Mutations in a minibinder against a putative Staphylococcaceae transcriptional regulator

A helical phenylalanine, surrounded by leucine, valine and methionine side chains, marks the binding site on the target, a putative transcriptional regulator from Staphylococcaceae. All structures and binding outcomes here are computed, not measured.

Target sequence: MAEDRRVRKSKTAIKQAFIQLLSEKNIEHITIQQISDLADVNRGTFYLNFEDKYVLLEEMENEKIVEIKSYLDISQLDLSNKTVEEFMQEFSNLVIKKVLEHINENLAFYQVILGMGRKSMIEEQIFGMINKNITYLIGDNETVFGIPIDYYLSYVSGSMFSMITYWVNDSDRVSVDDLVQYVLKIATTGPLSILKQLVDERGN

Starting binder: SESERELYRLQGRAILYAMLYFSGQEVKVSDVEKLIREIEELIERNPDDPDIRSRANGVKGFAEDLLKKVKERQ

Predicted complex (target, then binder):
């Protein structure tokens, strides 16, 4: 059913209040009354929209999951009438940058979710999409350069997610553009080869 | 369908080769030529499916551009 404007305004106000409260204290210490007061709605309006604060959190996570999935699926990119250069530019701007821009535009939410110290629905879905993209690229191979596929997937998706988590919580976080470049440099060069580059520059 | 799944795999392989090429990794001419032949076989197996044929020809054109670049680097 299509929702009317009043219902959407109430849901939005409730979600904004909830994020603000989550930035201040643990979810266990947040009451429906506190959410309702901050959102400027009564408790009855809250319960018309959500069964409880945990259902509210789940719905907010699902909304972000839907947004991220639209950016992460590289199998949806169209190769027709494109040079390799044009495709690689589109890939960089659409897949990597848009995901990071989304996270940056929703920073308070991601700081809360990634900081809760528990495995979240969003983490599971992001890992799943990264693994789906890699599987799409390599096909039905059981190994990648002699490495069993599950070990390879675990390393690649884990390292990417770890960098994003660090960046989200960094008080001096670099720009989205810089982070994209750092991810690409590490992915194309390799950590040890980067260290060799440093040694070579010092020795001239 | 089986043809959709095969097109999906061929497209993924074309993208992987392009990523390897742009990262400075070796991409063998023979590997790209094999990819192109497999795309051509998919097209031939689907004479009455304009959607598959159009999309497969798009992947083929992309792979042919890559082949040219790989040959020039050699």

That phenylalanine is target Phe87, and the binder meets the surface around it with helices 1 and 3. Each design is compared with its parent, the best design so far. Mutations always refer to the binder and are carried forward only where stated.

(1) F62Y adds a hydroxyl to the helix 3 ring that rests on target Leu79, Thr83, Val84 and Phe87. With this mutation, the target is predicted to find the binder a far looser partner. No reliable complex emerges; the mostly nonpolar site may lack room or a hydrogen-bond partner for the hydroxyl.

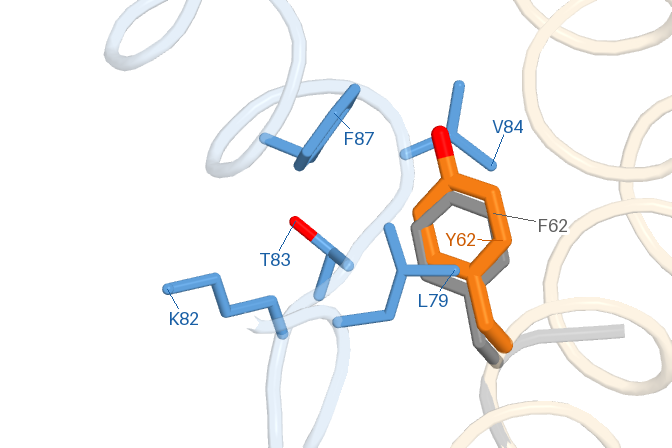
F62Y, with the old side chain gray, the new one orange, and target Leu79, Lys82, Thr83, Val84 and Phe87 blue. Here and below, any dashes link polar atoms that lie close in one sampled model; some don't hold up in repeat predictions, and the text doesn't count them.

(2) V59I enlarges a helix 3 valine that contacts target Leu79. Bearing it, the binder is expected to bind with about the same strength. Ile59 only grazes Leu79, while binder Arg9 gains a salt bridge to target Asp140 and binder Met19 reaches target Phe91, without evident benefit.

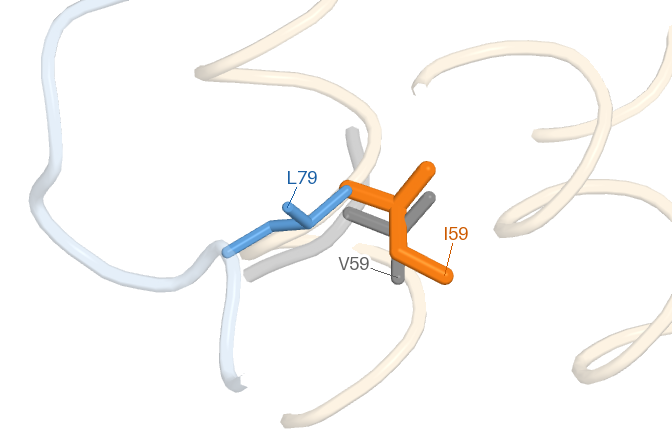
V59I beside target Leu79.

(3) R9P+Q11E+F62Y combines the tyrosine with two helix 1 mutations. Arg9 skims target Asp140, and Gln11 lies against target Leu79 and Tyr136, hydrogen-bonding to Tyr136 and the Ser75 backbone. The design ends up a far weaker predicted binder, with no dependable placement. F62Y alone could account for this, so any cost of the helix-disrupting proline or the new charge stays hidden.

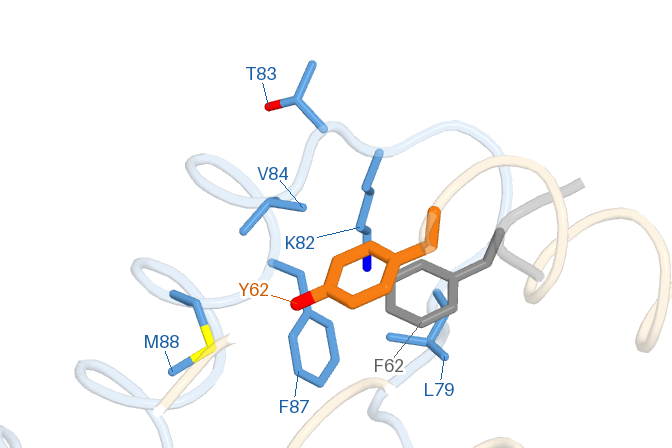
F62Y among target Leu79, Lys82, Thr83, Val84, Phe87 and Met88.

(4) I15M+F22L+S23G alters helix 1, where Ile15 touches target Leu79, Phe87, Tyr136 and Leu137, Phe22 covers target Val84, Glu85 and Met88, and Ser23 meets target Thr188. Computed binding increases, and this design becomes the parent. Met15 exchanges target Leu137 for Leu77, Leu22 releases Glu85, and Gly23 hardly reaches the target. Binder Ala18 gains target Val84, and binder Met19 shifts from target Leu137 to Phe87 and Phe91. Flexible or smaller side chains may let the helix settle better, but no single mutation can be credited.

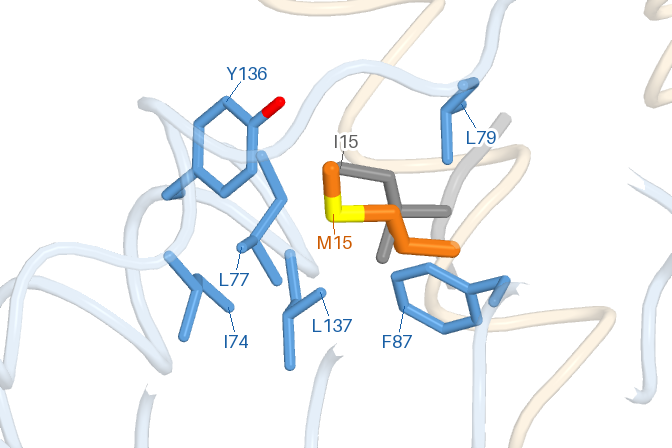
I15M with target Ile74, Leu77, Leu79, Phe87, Tyr136 and Leu137.

(5) Q11L+L22Y+F62V replaces the glutamine bonded to target Tyr136, the leucine on target Val84 and Met88, and the ring spanning target Leu79, Lys82, Thr83, Val84 and Phe87. The predicted effect on affinity is detrimental. Leu11 reaches target Phe87 and Tyr22 hydrogen-bonds to target Glu85, but Val62 loses Thr83. Binder Met15 leaves target Leu79 and Tyr136 while gaining Phe91, and binder Leu16 leaves target Leu137. The losses apparently outweigh the gains, though the mutations cannot be separated.

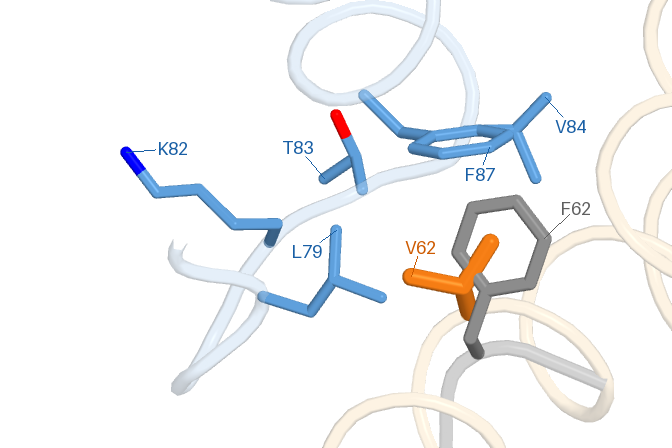
F62V with target Leu79, Lys82, Thr83, Val84 and Phe87.

(6) G58S gives a side chain to a helix 3 glycine that just brushes target Leu79 and Ser80. Modelled affinity falls. Ser58 does hydrogen-bond to Ser80, and the backbone of binder Gly23 to target Thr189, so the contacts do not explain the loss. Space beside the target loop may be limited.

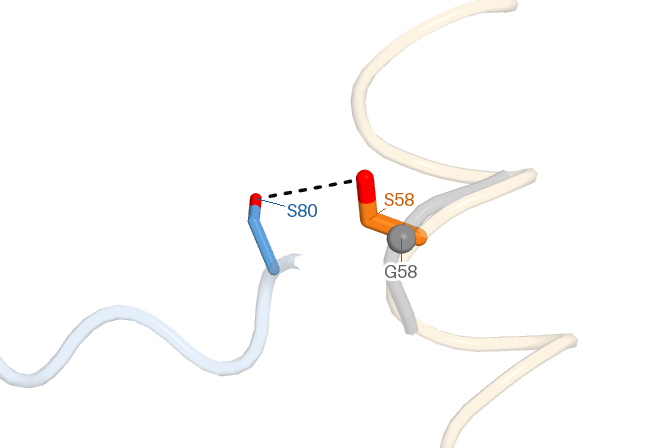
G58S next to target Ser80.

(7) L66Y places an aromatic ring where a helix 3 leucine leans on target Val84. The target is expected to find this design a much looser partner. Its position on the target is uncertain, and tyrosine is plausibly too bulky beside Val84.

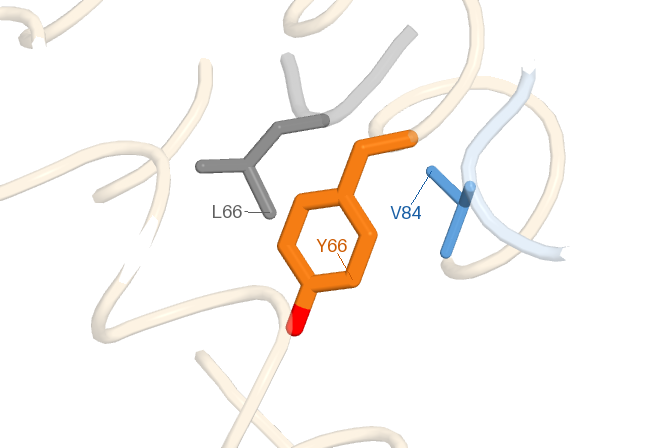
L66Y facing target Val84.

(8) M19F changes the helix 1 methionine lying on target Phe87, Met88 and Phe91. Bearing it, the binder is predicted to bind far more strongly, and it becomes the parent. Phe19 retains those contacts and adds target Leu137, while binder Met15 gains target Ile74. A rigid nonpolar ring probably fills this aromatic-lined pocket more completely than a flexible chain.

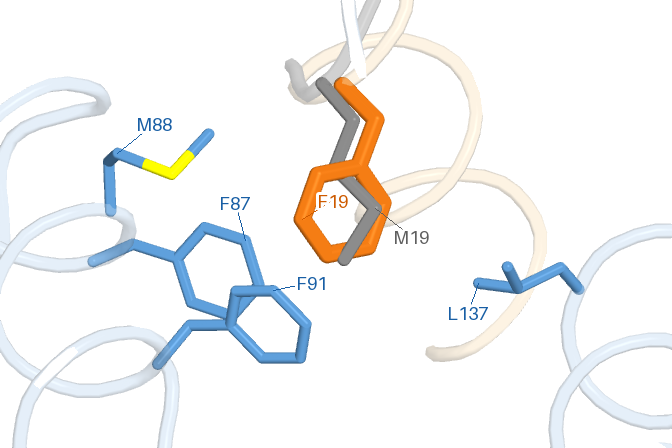
M19F with target Phe87, Met88, Phe91 and Leu137.

(9) F62W enlarges the ring set against target Leu79, Thr83, Val84 and Phe87. The swap yields a far weaker binder in the prediction, without a well-defined complex. Together with the tyrosine result, this suggests that phenylalanine already fills the available space.

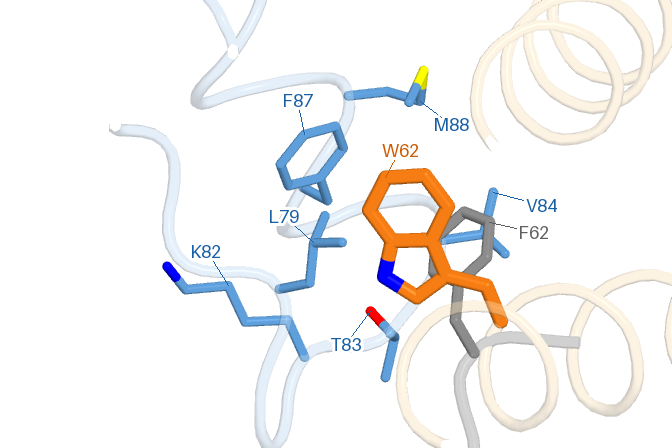
F62W among target Leu79, Lys82, Thr83, Val84, Phe87 and Met88.

(10) L22A trims the helix 1 leucine touching target Val84 and Met88. Computed binding increases, and the mutation passes into the parent. Ala22 keeps Met88, while neighbouring binder Tyr21 takes up the Val84 contact. Less bulk may allow a closer fit, consistent with the directions of designs 4 and 5, which also change this position.

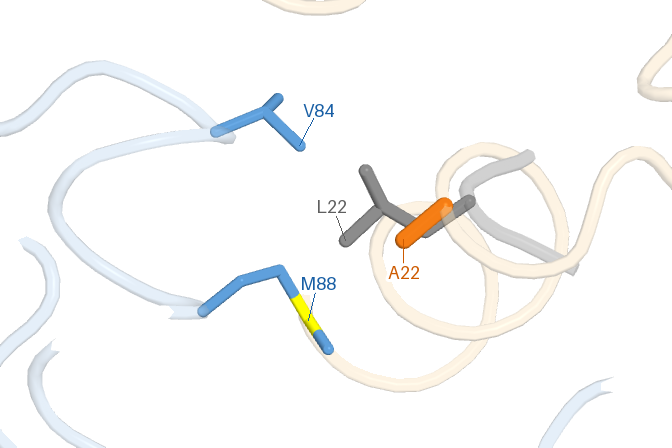
L22A beside target Val84 and Met88.

(11) A18E puts a carboxylate in place of a helix 1 methyl group that touches target Phe87. The expected effect on affinity is strongly detrimental. No trustworthy bound arrangement results, probably because a longer, charged side chain fits poorly against this nonpolar surface.

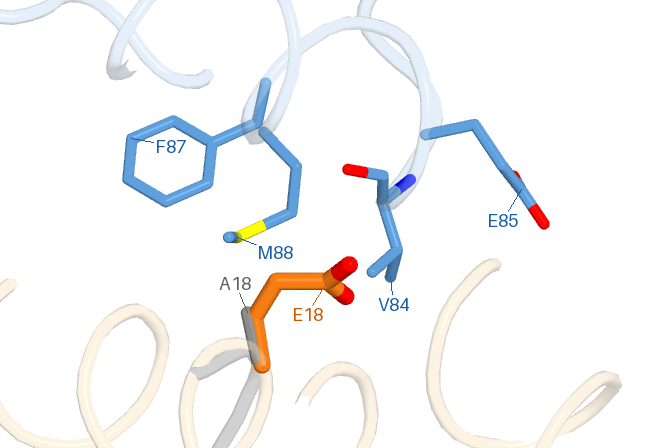
A18E laid onto the parent's pose, with target Val84, Glu85, Phe87 and Met88.

(12) F62R substitutes arginine for the ring contacting target Leu79, Lys82, Thr83, Val84 and Phe87. Predicted affinity falls sharply, and the binder cannot be placed reliably. Arginine likely sacrifices nonpolar packing while bringing positive charge near target Lys82.

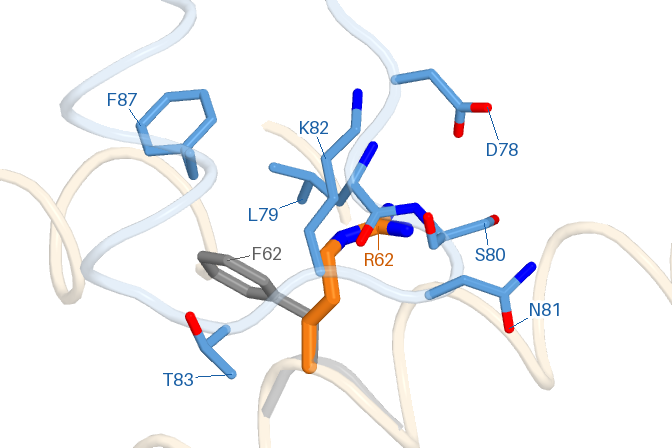
F62R laid onto the parent's pose, with target Asp78, Leu79, Ser80, Asn81, Lys82, Thr83 and Phe87.

(13) A18K introduces a positive charge at the alanine facing target Phe87. The target is modelled to find this a far looser partner, with no settled binding geometry. Since both charges fare badly, bulk or the cost of burying a charge seems more important than its sign.

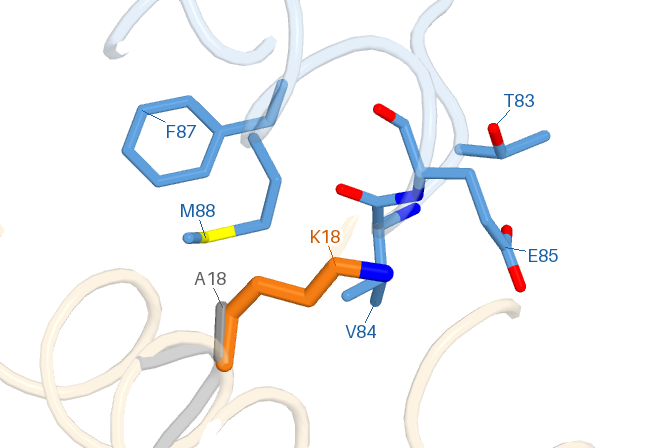
A18K laid onto the parent's pose, with target Thr83, Val84, Glu85, Phe87 and Met88.

(14) F19H puts a smaller, polar ring where phenylalanine meets target Phe87, Met88, Phe91 and Leu137. With histidine, the binder is predicted to bind far less strongly. His19 loses only Leu137, but binder Met15 and Tyr21 also release target Ile74 and Val84, respectively. An aromatic ring alone appears insufficient, perhaps because histidine's nitrogens are costly to remove from water.

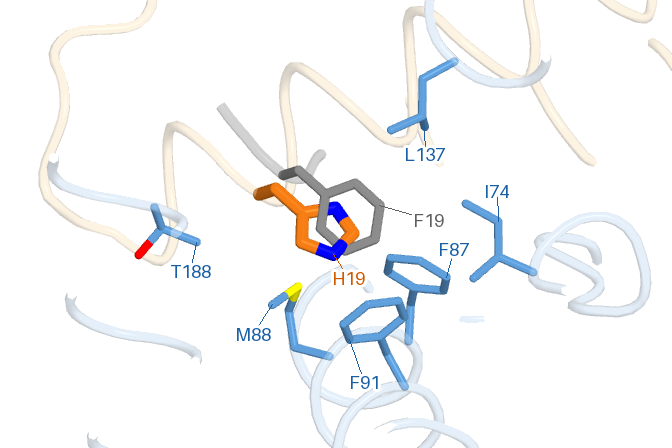
F19H with target Ile74, Phe87, Met88, Phe91, Leu137 and Thr188.

(15) G58I adds a branched side chain at the glycine lying just off target Leu79 and Ser80. The design ends up a much weaker predicted binder. Ile58 contacts both residues and binder Gln11 bonds to the target Ser75 backbone, but binder Phe62 loses target Thr83. The penalty grows from serine to isoleucine, suggesting that added bulk disturbs how helix 3 sits against the loop.

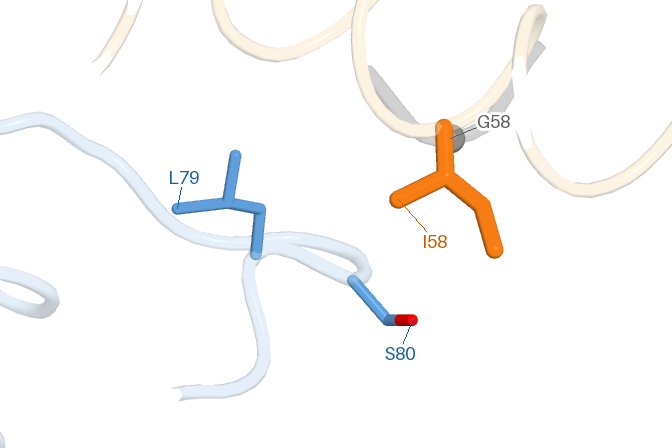
G58I beside target Leu79 and Ser80.

(16) V59E places a charge at a valine in marginal contact with target Leu79 and Ser80. Computed binding decreases. Glu59 keeps only a faint contact with Ser80. Given that isoleucine is tolerated, this edge position seems to prefer a nonpolar group near Leu79.

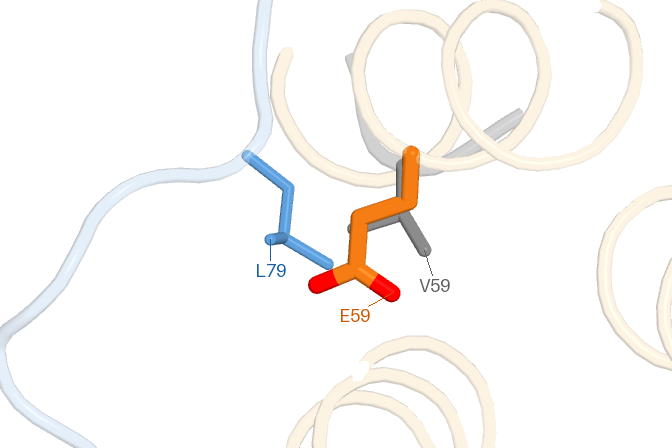
V59E near target Leu79.

(17) Q11N+F19T+L66M changes the glutamine that now skims target Leu79 and Tyr136, the ring on target Phe87, Met88, Phe91 and Leu137, and the leucine on target Val84. The modelled effect on affinity is severely detrimental. Asn11 touches Leu79 and bonds to Tyr136, and Met66 retains Val84, but Thr19 holds only Met88. The vacated pocket is the likeliest cause, although F19T is not tested alone.

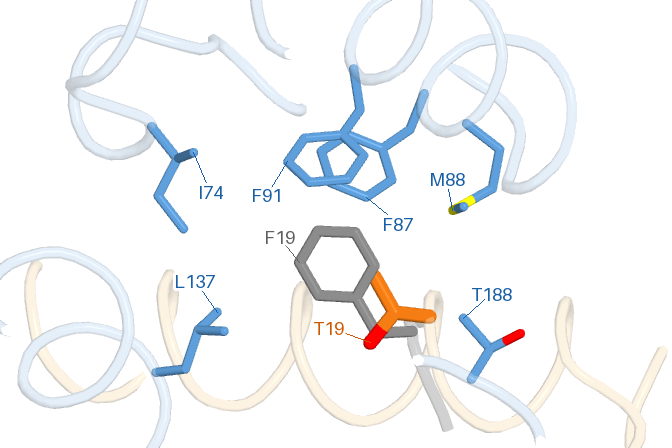
F19T with target Ile74, Phe87, Met88, Phe91, Leu137 and Thr188.

(18) A18M lengthens the side chain facing target Phe87 without adding charge. Expected affinity falls steeply. Met18 touches target Val84, Phe87 and Met88, but binder Phe19 loses Phe87. Methionine seems to compete with that ring for space, pointing to size as the problem shared by all the replacements at position 18.

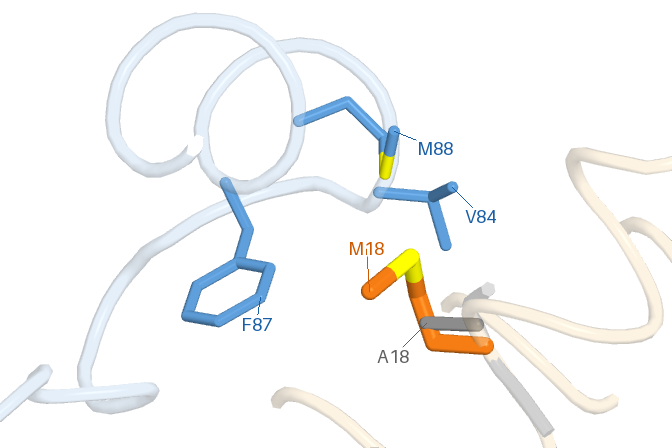
A18M with target Val84, Phe87 and Met88.

Design 10 is the best overall. It carries I15M+M19F+F22A+S23G relative to the start and is predicted to bind far more strongly.

Final binder: SESERELYRLQGRAMLYAFLYAGGQEVKVSDVEKLIREIEELIERNPDDPDIRSRANGVKGFAEDLLKKVKERQ

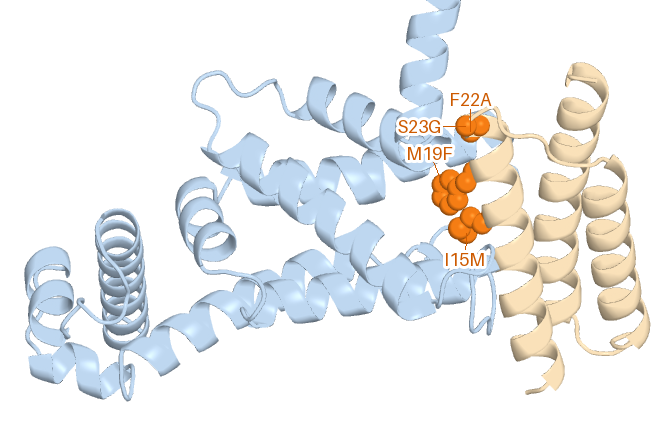
The final complex, with the target pale blue, the binder pale orange and side chains that differ from the start as orange spheres.

The predictions favor two binder phenylalanines around target Phe87: Phe19, extending to target Met88, Phe91 and Leu137, and Phe62, against target Leu79 and Lys82 through Val84. Binder Met15 spreads across target Ile74, Leu77, Leu79, Phe87 and Tyr136, though its benefit is not isolated, and binder Tyr8, Leu16, Tyr21 and Leu66 extend the packing. Binder Asp65 hydrogen-bonds to the target Val84 backbone and binder Lys69 forms a salt bridge with target Glu85, but neither is tested by mutation.

Around this core, the predictions favor small binder residues, with alanine at 18 and 22 and glycine at 58, along with valine or isoleucine at 59. They disfavor polar replacements at 19, larger or charged groups at 62, tyrosine at 66, glutamate at 59, and added bulk at 18 or 58, even when that bulk makes new contacts.